How do you grip a protein surface that offers mostly methionines, prolines and other nonpolar side chains, with charged groups scattered among them? Such a site calls for a close fit in shape, without stranding polar groups away from water. The target here is a hemerythrin-like domain-containing protein from Alphaproteobacteria, and the binder is a helical minibinder of 79 residues. Every structure and effect below is predicted, and none rests on a binding measurement.

Target sequence: MTHIENMTRVPALAGRYDFYGAVHKGLRRAQCNMLAAVGTADFADAQQTDALLDEFRRLLGLAAAHVVHEDATVHIALRSLSLPTDLIDEQHDDHRAAFLAFDALADRVENAEGPARLEAGRALYLAFAAYVADDFAHMHEEETVVMPLLWQHFTDAELLDMEMRIIGSMSPEENMAFTRIMVPAMAPAERRAMVGGMFRSMPRPVFDAVIGFAIRPVLAPAEFAALSNDIGLAA

Starting binder: MSDEIREKLRELADAIDDLRANDDDDPDDDIDDIVDELADAFEEIADDDDMSDDEARELLFEIISLFMKLMVIRRARRR

Predicted complex (target, then binder):
């Protein structure tokens, strides 16, 4: 079987609950955008570099939080049934090591001057490019191997309970930050389902706050207009 | 005033966790009560002229997070 044929064989959802899909789309999109931003950055401009590094550190903070939440919920659930976690545990250990290395690299860029800062910026870009490739493969493993394993051993109600624990373990600020990266990464139908659910379930002032903090700022005007029409919201 | 709102939100967070743990036959009435209290807390924050913008945002984010938990509970119980 060729490499391409192996890549196209993915398990069907078959109506099952998938708690990786939306957050992984968010992380993939955010990391692609950050990789492009680090790649085009003018590291000679200290003020623009500092702003970029602030955003870089925030993204790594979300990545680290995602690892912690999966370790504390999904990996514990798998181990409780003696199901294999060795590969994804090792990948998460590699990610934790990478987060420490990126803290050090960001400090090098921030504290260097002249040619040394340009070289540190290049080192940051190359290290992040390697990390993004590794993380995309890791998330693929979770989506195509771990999620089907969870479907074999847990009901959708049990999977939703795991998501409850993840949401409950997040700070309100983390919850908002994940929403901000997830919404622009969703397909239109997914976005309609999530935001339409909020519209039907929340008192209008609360829903308007969600729109203002997490949805309107992250969508292009045409995307927000389309969403507003789909759920019956005045633009 | 903010201490009173924070205590109320802590009580509502506990009530939401109790809903998750309970196998109640009529969860919609309990959820509706919590929704009403969260909406009241939201209005208190909006009406508090002495609260800083940063503090108000923090409390509103907490209210939104609690609503997200309620939405997951409703979804799980419709099964």
């Amino acid at each position: 079987m060729t490499h391409i044929e192996n890549m196209t064989r993915v398990p069907a959802l078959a109506g099952r609950y998938d708690f990786y899909g939306a957050v992984h789309k968010g992380l993939r999109r955010a990391q692609c955008n950050m990789l492009a931003a680090v790649g085009t950055a003018d590291f000679a401009d200290a003020q623009q570099t500092d702003a970029l590094l602030d955003e870089f550190r925030r993204l790594l903070g979300l990545a680290a939080a995602h690892v912690v939440h999966e370790d504390a919920t999904v990996h514990i659930a798998l181990r409780s049934l003696s199901l294999p976690t060795d590969l994804i545990d090792e990948q998460h250990d590699d990610h934790r090591a990478a987060f420490l290395a990126f803290d050090a690299l960001a400090d090098r860029v921030e504290n260097a001057e002249g040619p040394a800062r340009l070289e540190a910026g290049r080192a940051l870009y190359l290290a992040f490019a390697a990390y993004v490739a590794d993380d995309f493969a890791h998330m693929h493993e979770e989506e195509t191997v771990v999620m089907p394993l969870l479907w074999q051993h847990f009901t959708d109600a049990e999977l939703l309970d795991m998501e409850m624990r993840i949401i409950g373990s997040m700070s309100p600020e983390e919850n908002m930050a994940f929403t901000r990266i997830m919404v622009p990464a969703m397909a239109p139908a997914e976005r309609r389902a999530m935001v339409g659910g909020m519209f039907r379930s929340m008192p209008r002032p609360v829903f308007d706050a969600v729109i203002g903090f997490a949805i309107r700022p992250v969508l292009a005007p045409a995307e927000f207009a389309a969403l507003s029409n789909d759920i019956g919201l005045a633009a | 005033m903010s201490d009173e709102i924070r205590e109320k939100l802590r009580e509502l967070a506990d009530a939401i966790d109790d809903l998750r743990a309970n196998d109640d036959d009529d969860p919609d009435d309990d959820i509706d009560d919590i929704v009403d209290e969260l909406a009241d807390a939201f209005e208190e924050i909006a009406d508090d002229d002495d609260m800083s913008d940063d503090e108000a945002r923090e409390l509103l984010f907490e209210i939104i997070s609690l609503f997200m938990k309620l939405m997951v509970i409703r979804r799980a119980r419709r099964r």

The binder's third helix supplies most of the starting interface, with help from the first and second. Each design is compared with the current lead, which to begin with is the starting binder.

## Design 1: I64P

The binder's Ile64, in the middle of helix 3, rests against target Met176 and Val210. I64P makes predicted binding much weaker. No reliable bound arrangement emerges. Proline lacks the backbone NH that a helix needs, so it probably distorts the main binding helix while also removing a useful nonpolar side chain.

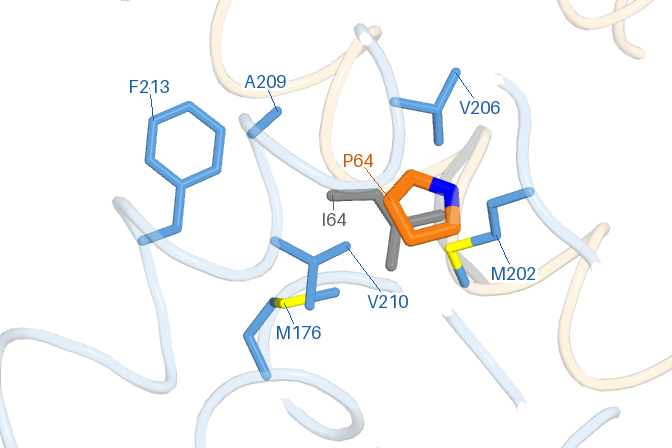
I64P near target Met176 and Val210, with the old side chain in gray, the new one in orange and target residues in blue. The close-ups each come from a single predicted structure, whose polar contacts are dashed; the description keeps to bonds found in a majority of the models.

## Design 2: F42W/E43Y/R75T

In binder helix 2, Phe42 covers target Pro205, Val206 and Ala209, while Glu43 has no lasting contact. Arg75, in helix 3, lies against target Tyr17 and Leu160. After F42W/E43Y/R75T, the predicted affinity is much lower.

Trp42 keeps the same partners and Tyr43 reaches Pro205, but Thr75 falls away from the target. Binder Val35 also loses Pro203, and Val72 loses Leu160. Shortening residue 75 is a plausible cause, though the three swaps cannot be separated.

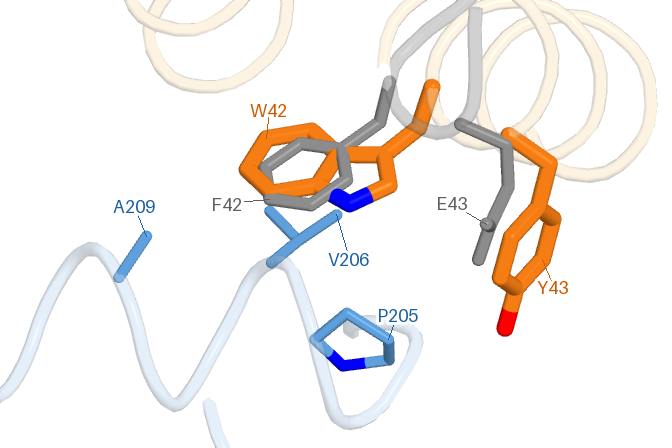
F42W and E43Y beside target Pro205, Val206 and Ala209.

## Design 3: F42M/F61Y/I73M

Along with Phe42, this design changes two residues in binder helix 3: Phe61, which meets target Pro172, Glu173, Met176 and Phe213, and Ile73, which touches Met164. Predicted binding with F42M/F61Y/I73M holds about level.

Tyr61 keeps the ring's partners and adds a hydrogen bond to target Arg180. Met42 gives up Ala209, and Met73 stays on Met164. These fairly conservative swaps may each be harmless, or their gains and losses may cancel. The current lead stays.

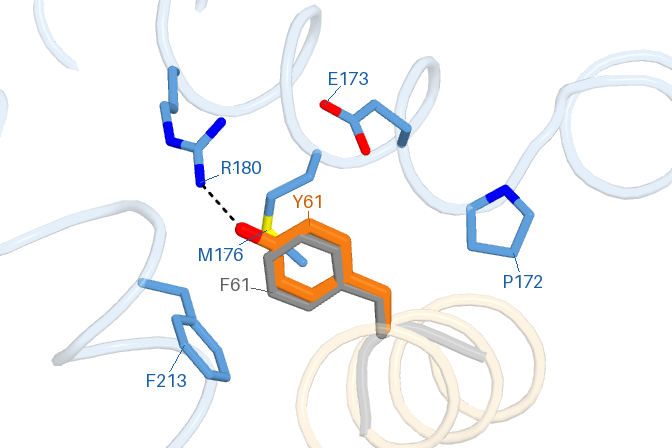
F61Y with target Pro172, Glu173, Met176, Arg180 and Phe213.

## Design 4: R75F

Binder Arg75, near the end of helix 3, leans on target Tyr17 and Leu160. Assuming the binder acquires R75F, the complex is expected to be less stable. Phe75 retains Leu160 but misses Tyr17, as threonine also did. Arginine's long, flexible chain seems to span this spot better than a rigid ring or a short branch.

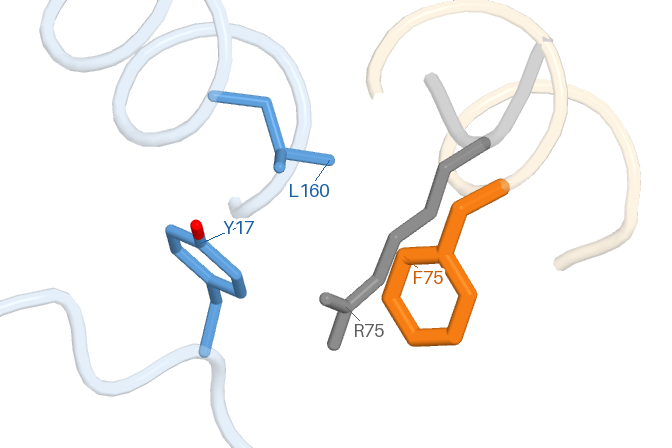
R75F next to target Tyr17 and Leu160.

## Design 5: R20H

Arg20, in binder helix 1, forms a salt bridge with target Asp161 and touches Met164, but also sits near the like charge of Arg165. Between the current lead and the R20H variant, neither is predicted to be the better binder. His20 hydrogen-bonds to Asp161 and keeps Met164. Losing the salt bridge may be offset by relief from repulsion. The swap is not kept.

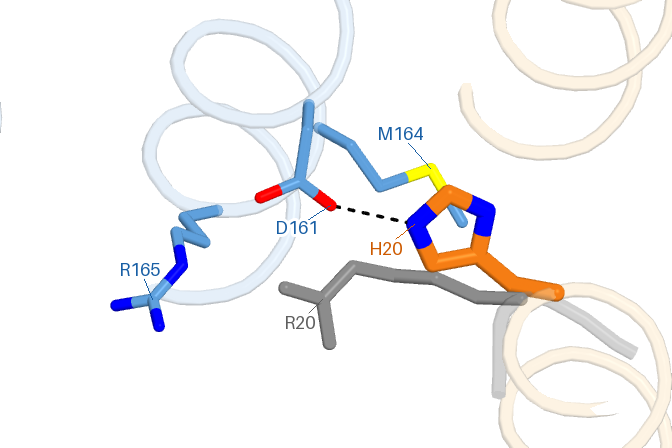
R20H with target Asp161, Met164 and Arg165.

## Design 6: V72D

Binder Val72, in helix 3, nestles against target Leu160 and Met164. V72D makes modelled binding far weaker. Asp72 touches only Met164, and binder Arg20 loses its salt bridge to Asp161. The likely problem is a carboxylate pressed against a nonpolar patch, where it sheds water without finding a charged partner.

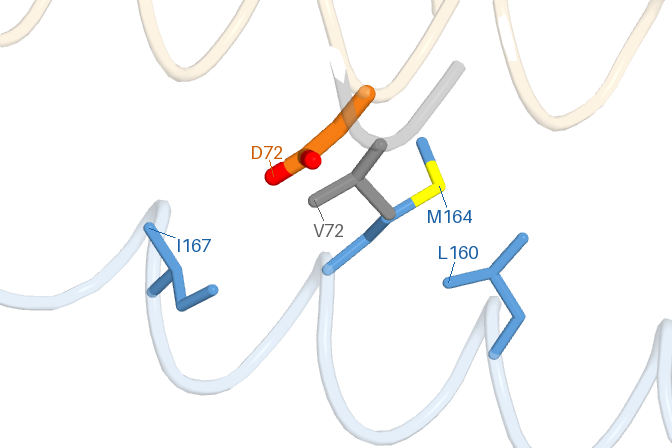
V72D beside target Leu160, Met164 and Ile167.

## Design 7: M71S

The binder's Met71, also in helix 3, lies across target Gly197, Met198 and Ser201. After M71S, the computed affinity is lower. Ser71 makes no persistent contact, and binder Lys69 loses Ile167. Glycine leaves a shallow space on a helix surface, which methionine can probably fill and serine is too short to reach.

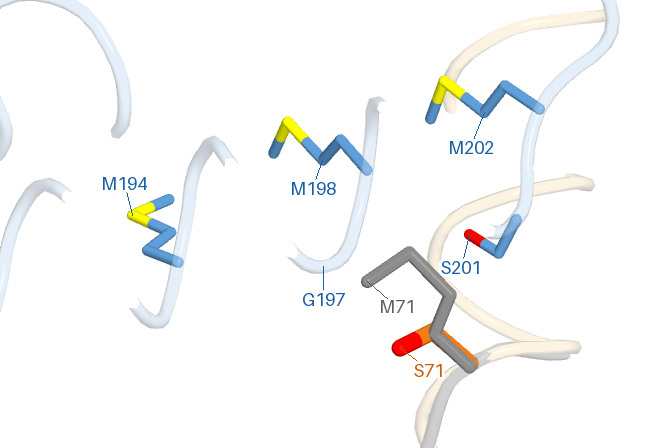
M71S opposite target Gly197, Met198 and Ser201.

## Design 8: I64W/S65H/F67R

All three positions are in binder helix 3. Ile64 contacts target Met176 and Val210, Ser65 hydrogen-bonds to Asn175, and Phe67 sits on Met202, Pro203 and Val206. Predicted binding with I64W/S65H/F67R worsens sharply.

Trp64 spreads onto further residues, including Thr179, Met198 and Phe199. His65 hydrogen-bonds to the backbone of Ile167, and Arg67 to that of Gly197 and Met198, abandoning phenylalanine's patch. Crowding at 64 or a poorly solvated charge at 67 could be responsible. Either way, new contacts need not mean a better fit.

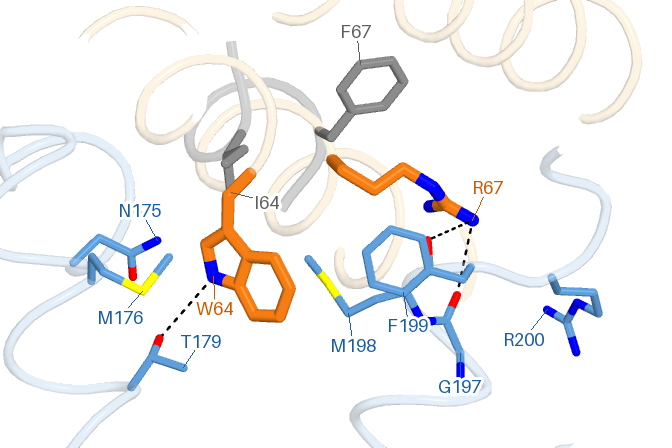
I64W and F67R among target Met176, Thr179, Gly197, Met198 and Phe199.

## Design 9: M68G

Binder Met68, midway along helix 3, only grazes target Thr179 and Met198. If the binder acquires M68G, the complex is predicted to be far less stable. The model no longer settles on a dependable binding position. Such light contacts hardly explain this, but glycine may loosen the helix and leave a gap among the interface side chains.

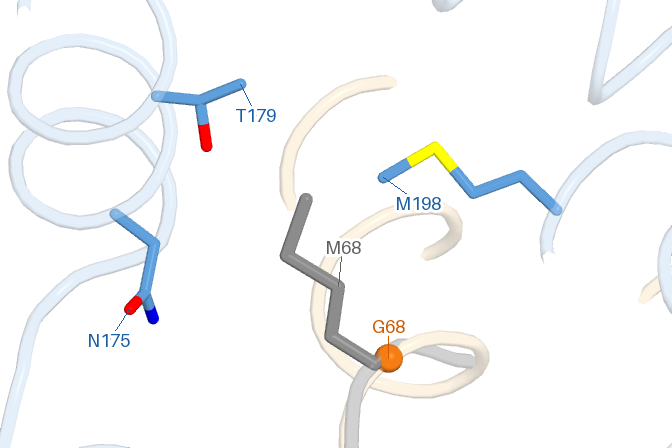
M68G near target Asn175, Thr179 and Met198.

## Design 10: E62K

Glu62, in binder helix 3, just brushes target Pro172. Of the current lead and the E62K variant, the better predicted binder is the lead, by a wide margin. The variant cannot be placed on the target with confidence. Reversing the charge might upset electrostatics within the binder or across the interface, but the contacts offer no explanation.

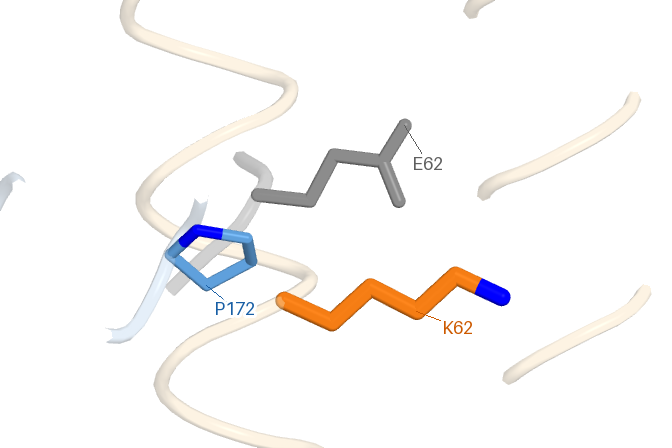
E62K beside target Pro172.

## Design 11: F67P

The ring of binder Phe67 covers target Met202 and Pro203, in a loop, and Val206 in the following helix. F67P makes predicted binding weaker. Pro67 keeps only Met202, and contacts shift elsewhere, with binder Phe42 losing Ala209 and Phe61 losing Glu173. Both the missing ring and strain in helix 3 probably contribute.

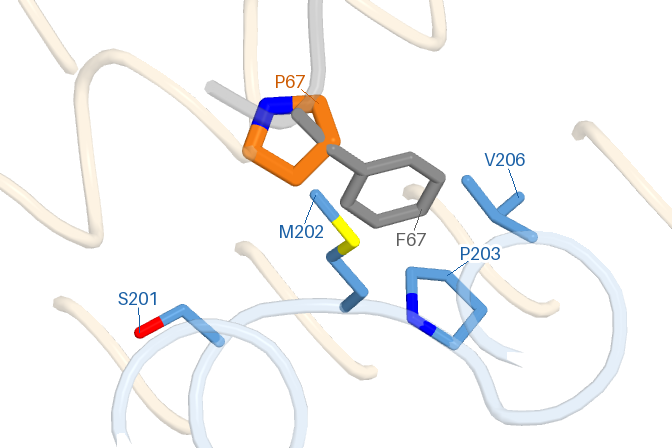
F67P with target Met202, Pro203 and Val206.

## Design 12: M71Y

Binder Met71 occupies the surface formed by target Gly197, Met198 and Ser201. After M71Y, the modelled affinity is much lower. Tyr71 points toward Met194 and hydrogen-bonds to the backbone of Ala193, keeping Gly197 but leaving Met198 and Ser201. Taken with the serine result, this suggests that the spot needs a side chain both long and pliable.

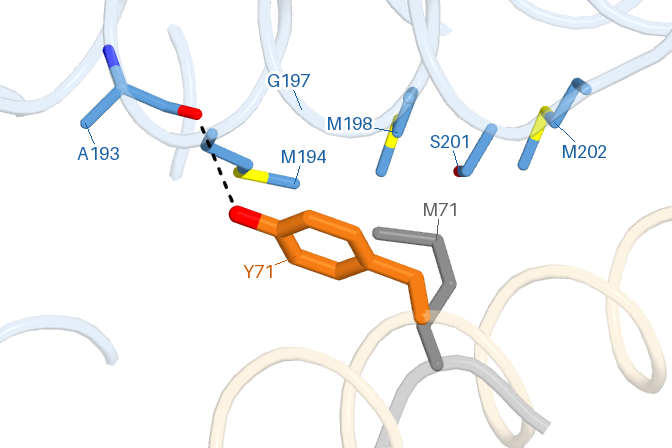
M71Y among target Ala193, Met194, Gly197, Met198 and Ser201.

## Design 13: R57F

Arg57, early in binder helix 3, lies against target Phe213. Computed binding with R57F worsens greatly. No trustworthy complex is obtained. Pairing two rings may sound attractive, but arginine can also stack on an aromatic face while keeping its tip in water. That may matter here, although a lone contact cannot establish the cause.

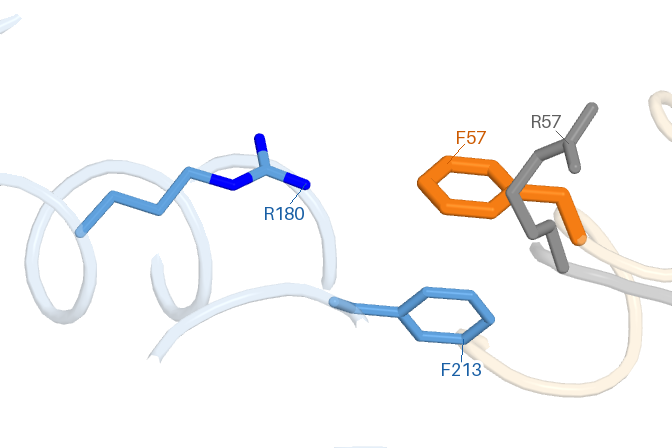
R57F with target Arg180 and Phe213.

## Design 14: F67Y

This swap adds a hydroxyl to binder Phe67, which rests on target Met202, Pro203 and Val206. Should the binder acquire F67Y, the complex is expected to be much less stable. Tyr67 loses Met202, while binder Val35 slips off Pro203 and Phe61 off Pro172. The hydroxyl finds no hydrogen-bond partner on the target, so this patch apparently suits a plain nonpolar ring.

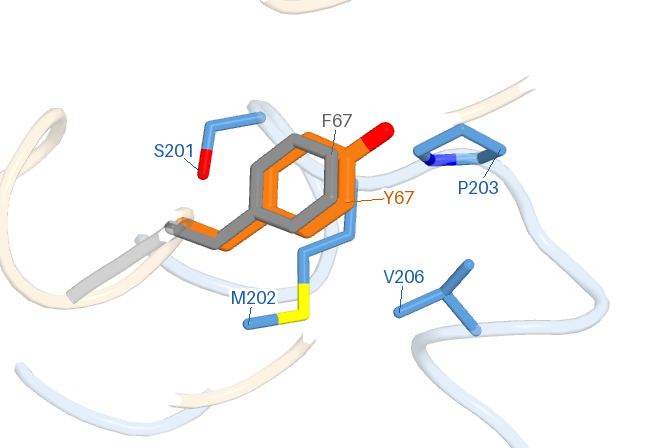
F67Y against target Ser201, Met202, Pro203 and Val206.

## Design 15: K69R

Binder Lys69, in helix 3, stretches over target Met164, Ile167 and Gly168. Comparing the current lead with the K69R variant, the predictions favor neither. Arg69 has the same partners, presumably because either residue offers a long hydrocarbon stem with a charged end. The current lead is unchanged.

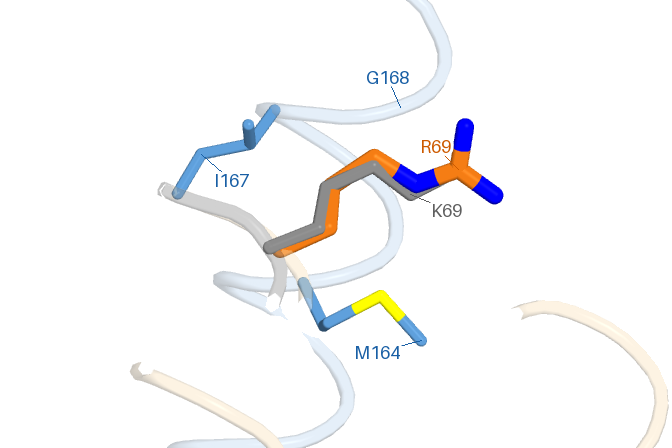
K69R over target Met164, Ile167 and Gly168.

## Design 16: L60Q

Leu60, in binder helix 3, has no consistent contact with the target. L60Q makes predicted binding stronger. Gln60 lightly touches target Phe213, which is too little to explain the gain with any certainty. A polar amide may suit this edge of the interface better than leucine. This design becomes the current lead.

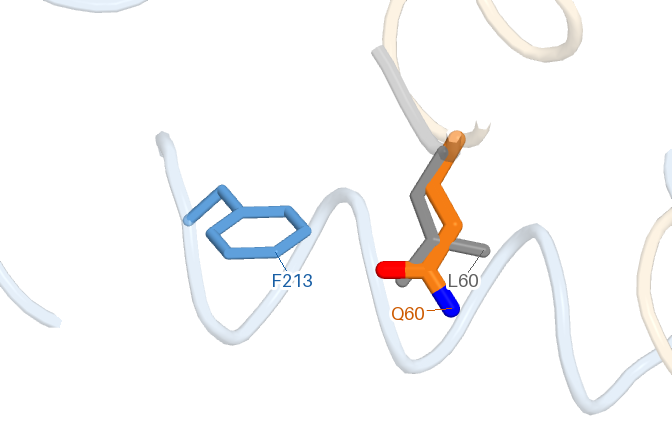
L60Q near target Phe213.

## Design 17: A46L

In the current lead, which now carries L60Q, Ala46 of helix 2 makes no steady contact with the target. After A46L, the predicted affinity is higher. Leu46 just reaches target Pro205. It may extend the nonpolar surface beside binder Phe42 or steady the binder's own helices, though so faint a contact leaves the reason open. A46L joins L60Q in the current lead.

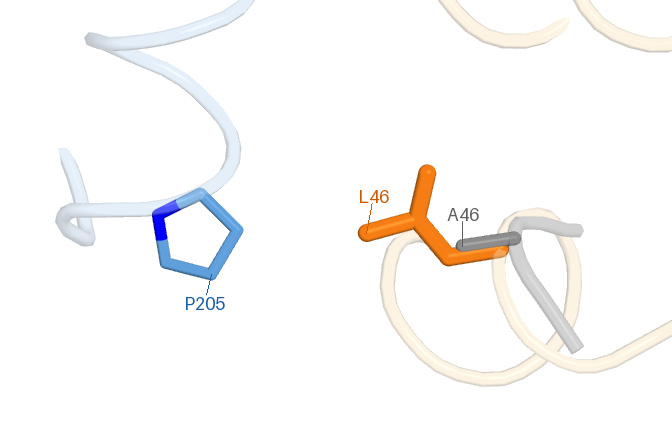
A46L beside target Pro205.

## Design 18: S65R/V72L/I73L

In binder helix 3, Ser65 hydrogen-bonds to target Asn175, Val72 touches Leu160 and Met164, and Ile73 touches Met164. Predicted binding with S65R/V72L/I73L improves.

Arg65 lies along Ile167 and Asn175 and hydrogen-bonds to the backbone of Ile167 and Gly168, near a helix end where carbonyls tend to be available. Leu72 trades Leu160 for Glu163, and both leucines contact Met164. Binder Ala76 gains Ala157, while Lys69 loses Met164. The backbone bonds and leucine's greater liking for helices could both help, but no swap can be credited alone. All three are kept.

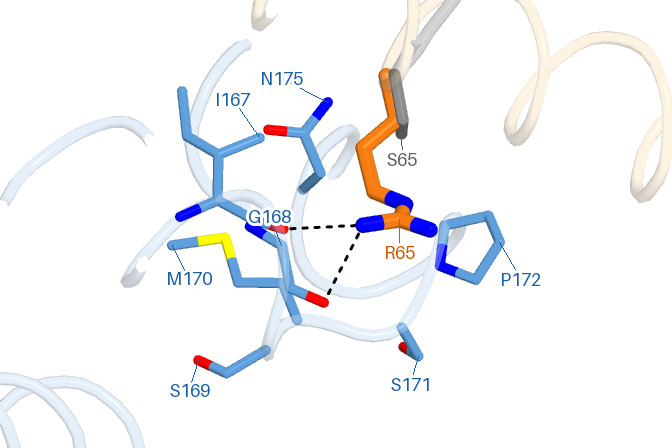
S65R with target Ile167, Gly168 and Asn175.

## What this target wants

The best design overall carries A46L/L60Q/S65R/V72L/I73L. Its interface is modelled with confidence, and it is predicted to bind far better than the starting binder.

Final binder: MSDEIREKLRELADAIDDLRANDDDDPDDDIDDIVDELADAFEEILDDDDMSDDEARELQFEIIRLFMKLMLLRRARRR

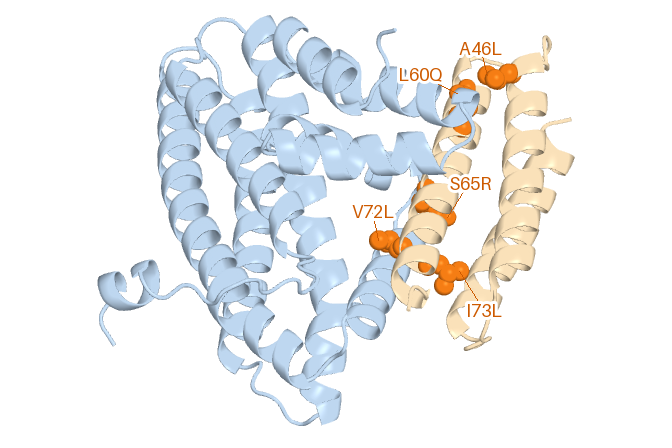
The final complex, with the target in pale blue, the binder in pale orange and side chains that differ from the start as orange spheres.

The predictions favor an unbroken helix 3 with well-fitted nonpolar side chains. On the binder, that means an aromatic ring at 61 by target Met176 and Phe213, isoleucine at 64 against Met176 and Val210, and phenylalanine at 67 on Met202, Pro203 and Val206. Flexible methionines suit 68 and 71, and aliphatic residues at 72 and 73 cover target Met164. From helix 2, Phe42 and Leu46 face the area around target Pro205.

Around that core, they favor binder arginines at 57 and 75, by target Phe213 and Tyr17, along with glutamine at 60 and glutamate at 62. Arginine at 65 reaches the target's backbone, although its support comes only from a combined change. Position 69 accepts lysine or arginine, and position 20 arginine or histidine.

They disfavor proline or glycine in the middle of helix 3, a carboxylate at 72, a hydroxyl on the ring at 67, a small or bulky replacement at 71, phenylalanine at 57 or 75, and a charge reversal at 62. Extra hydrogen bonds appear to be worth having only when the nonpolar fit survives.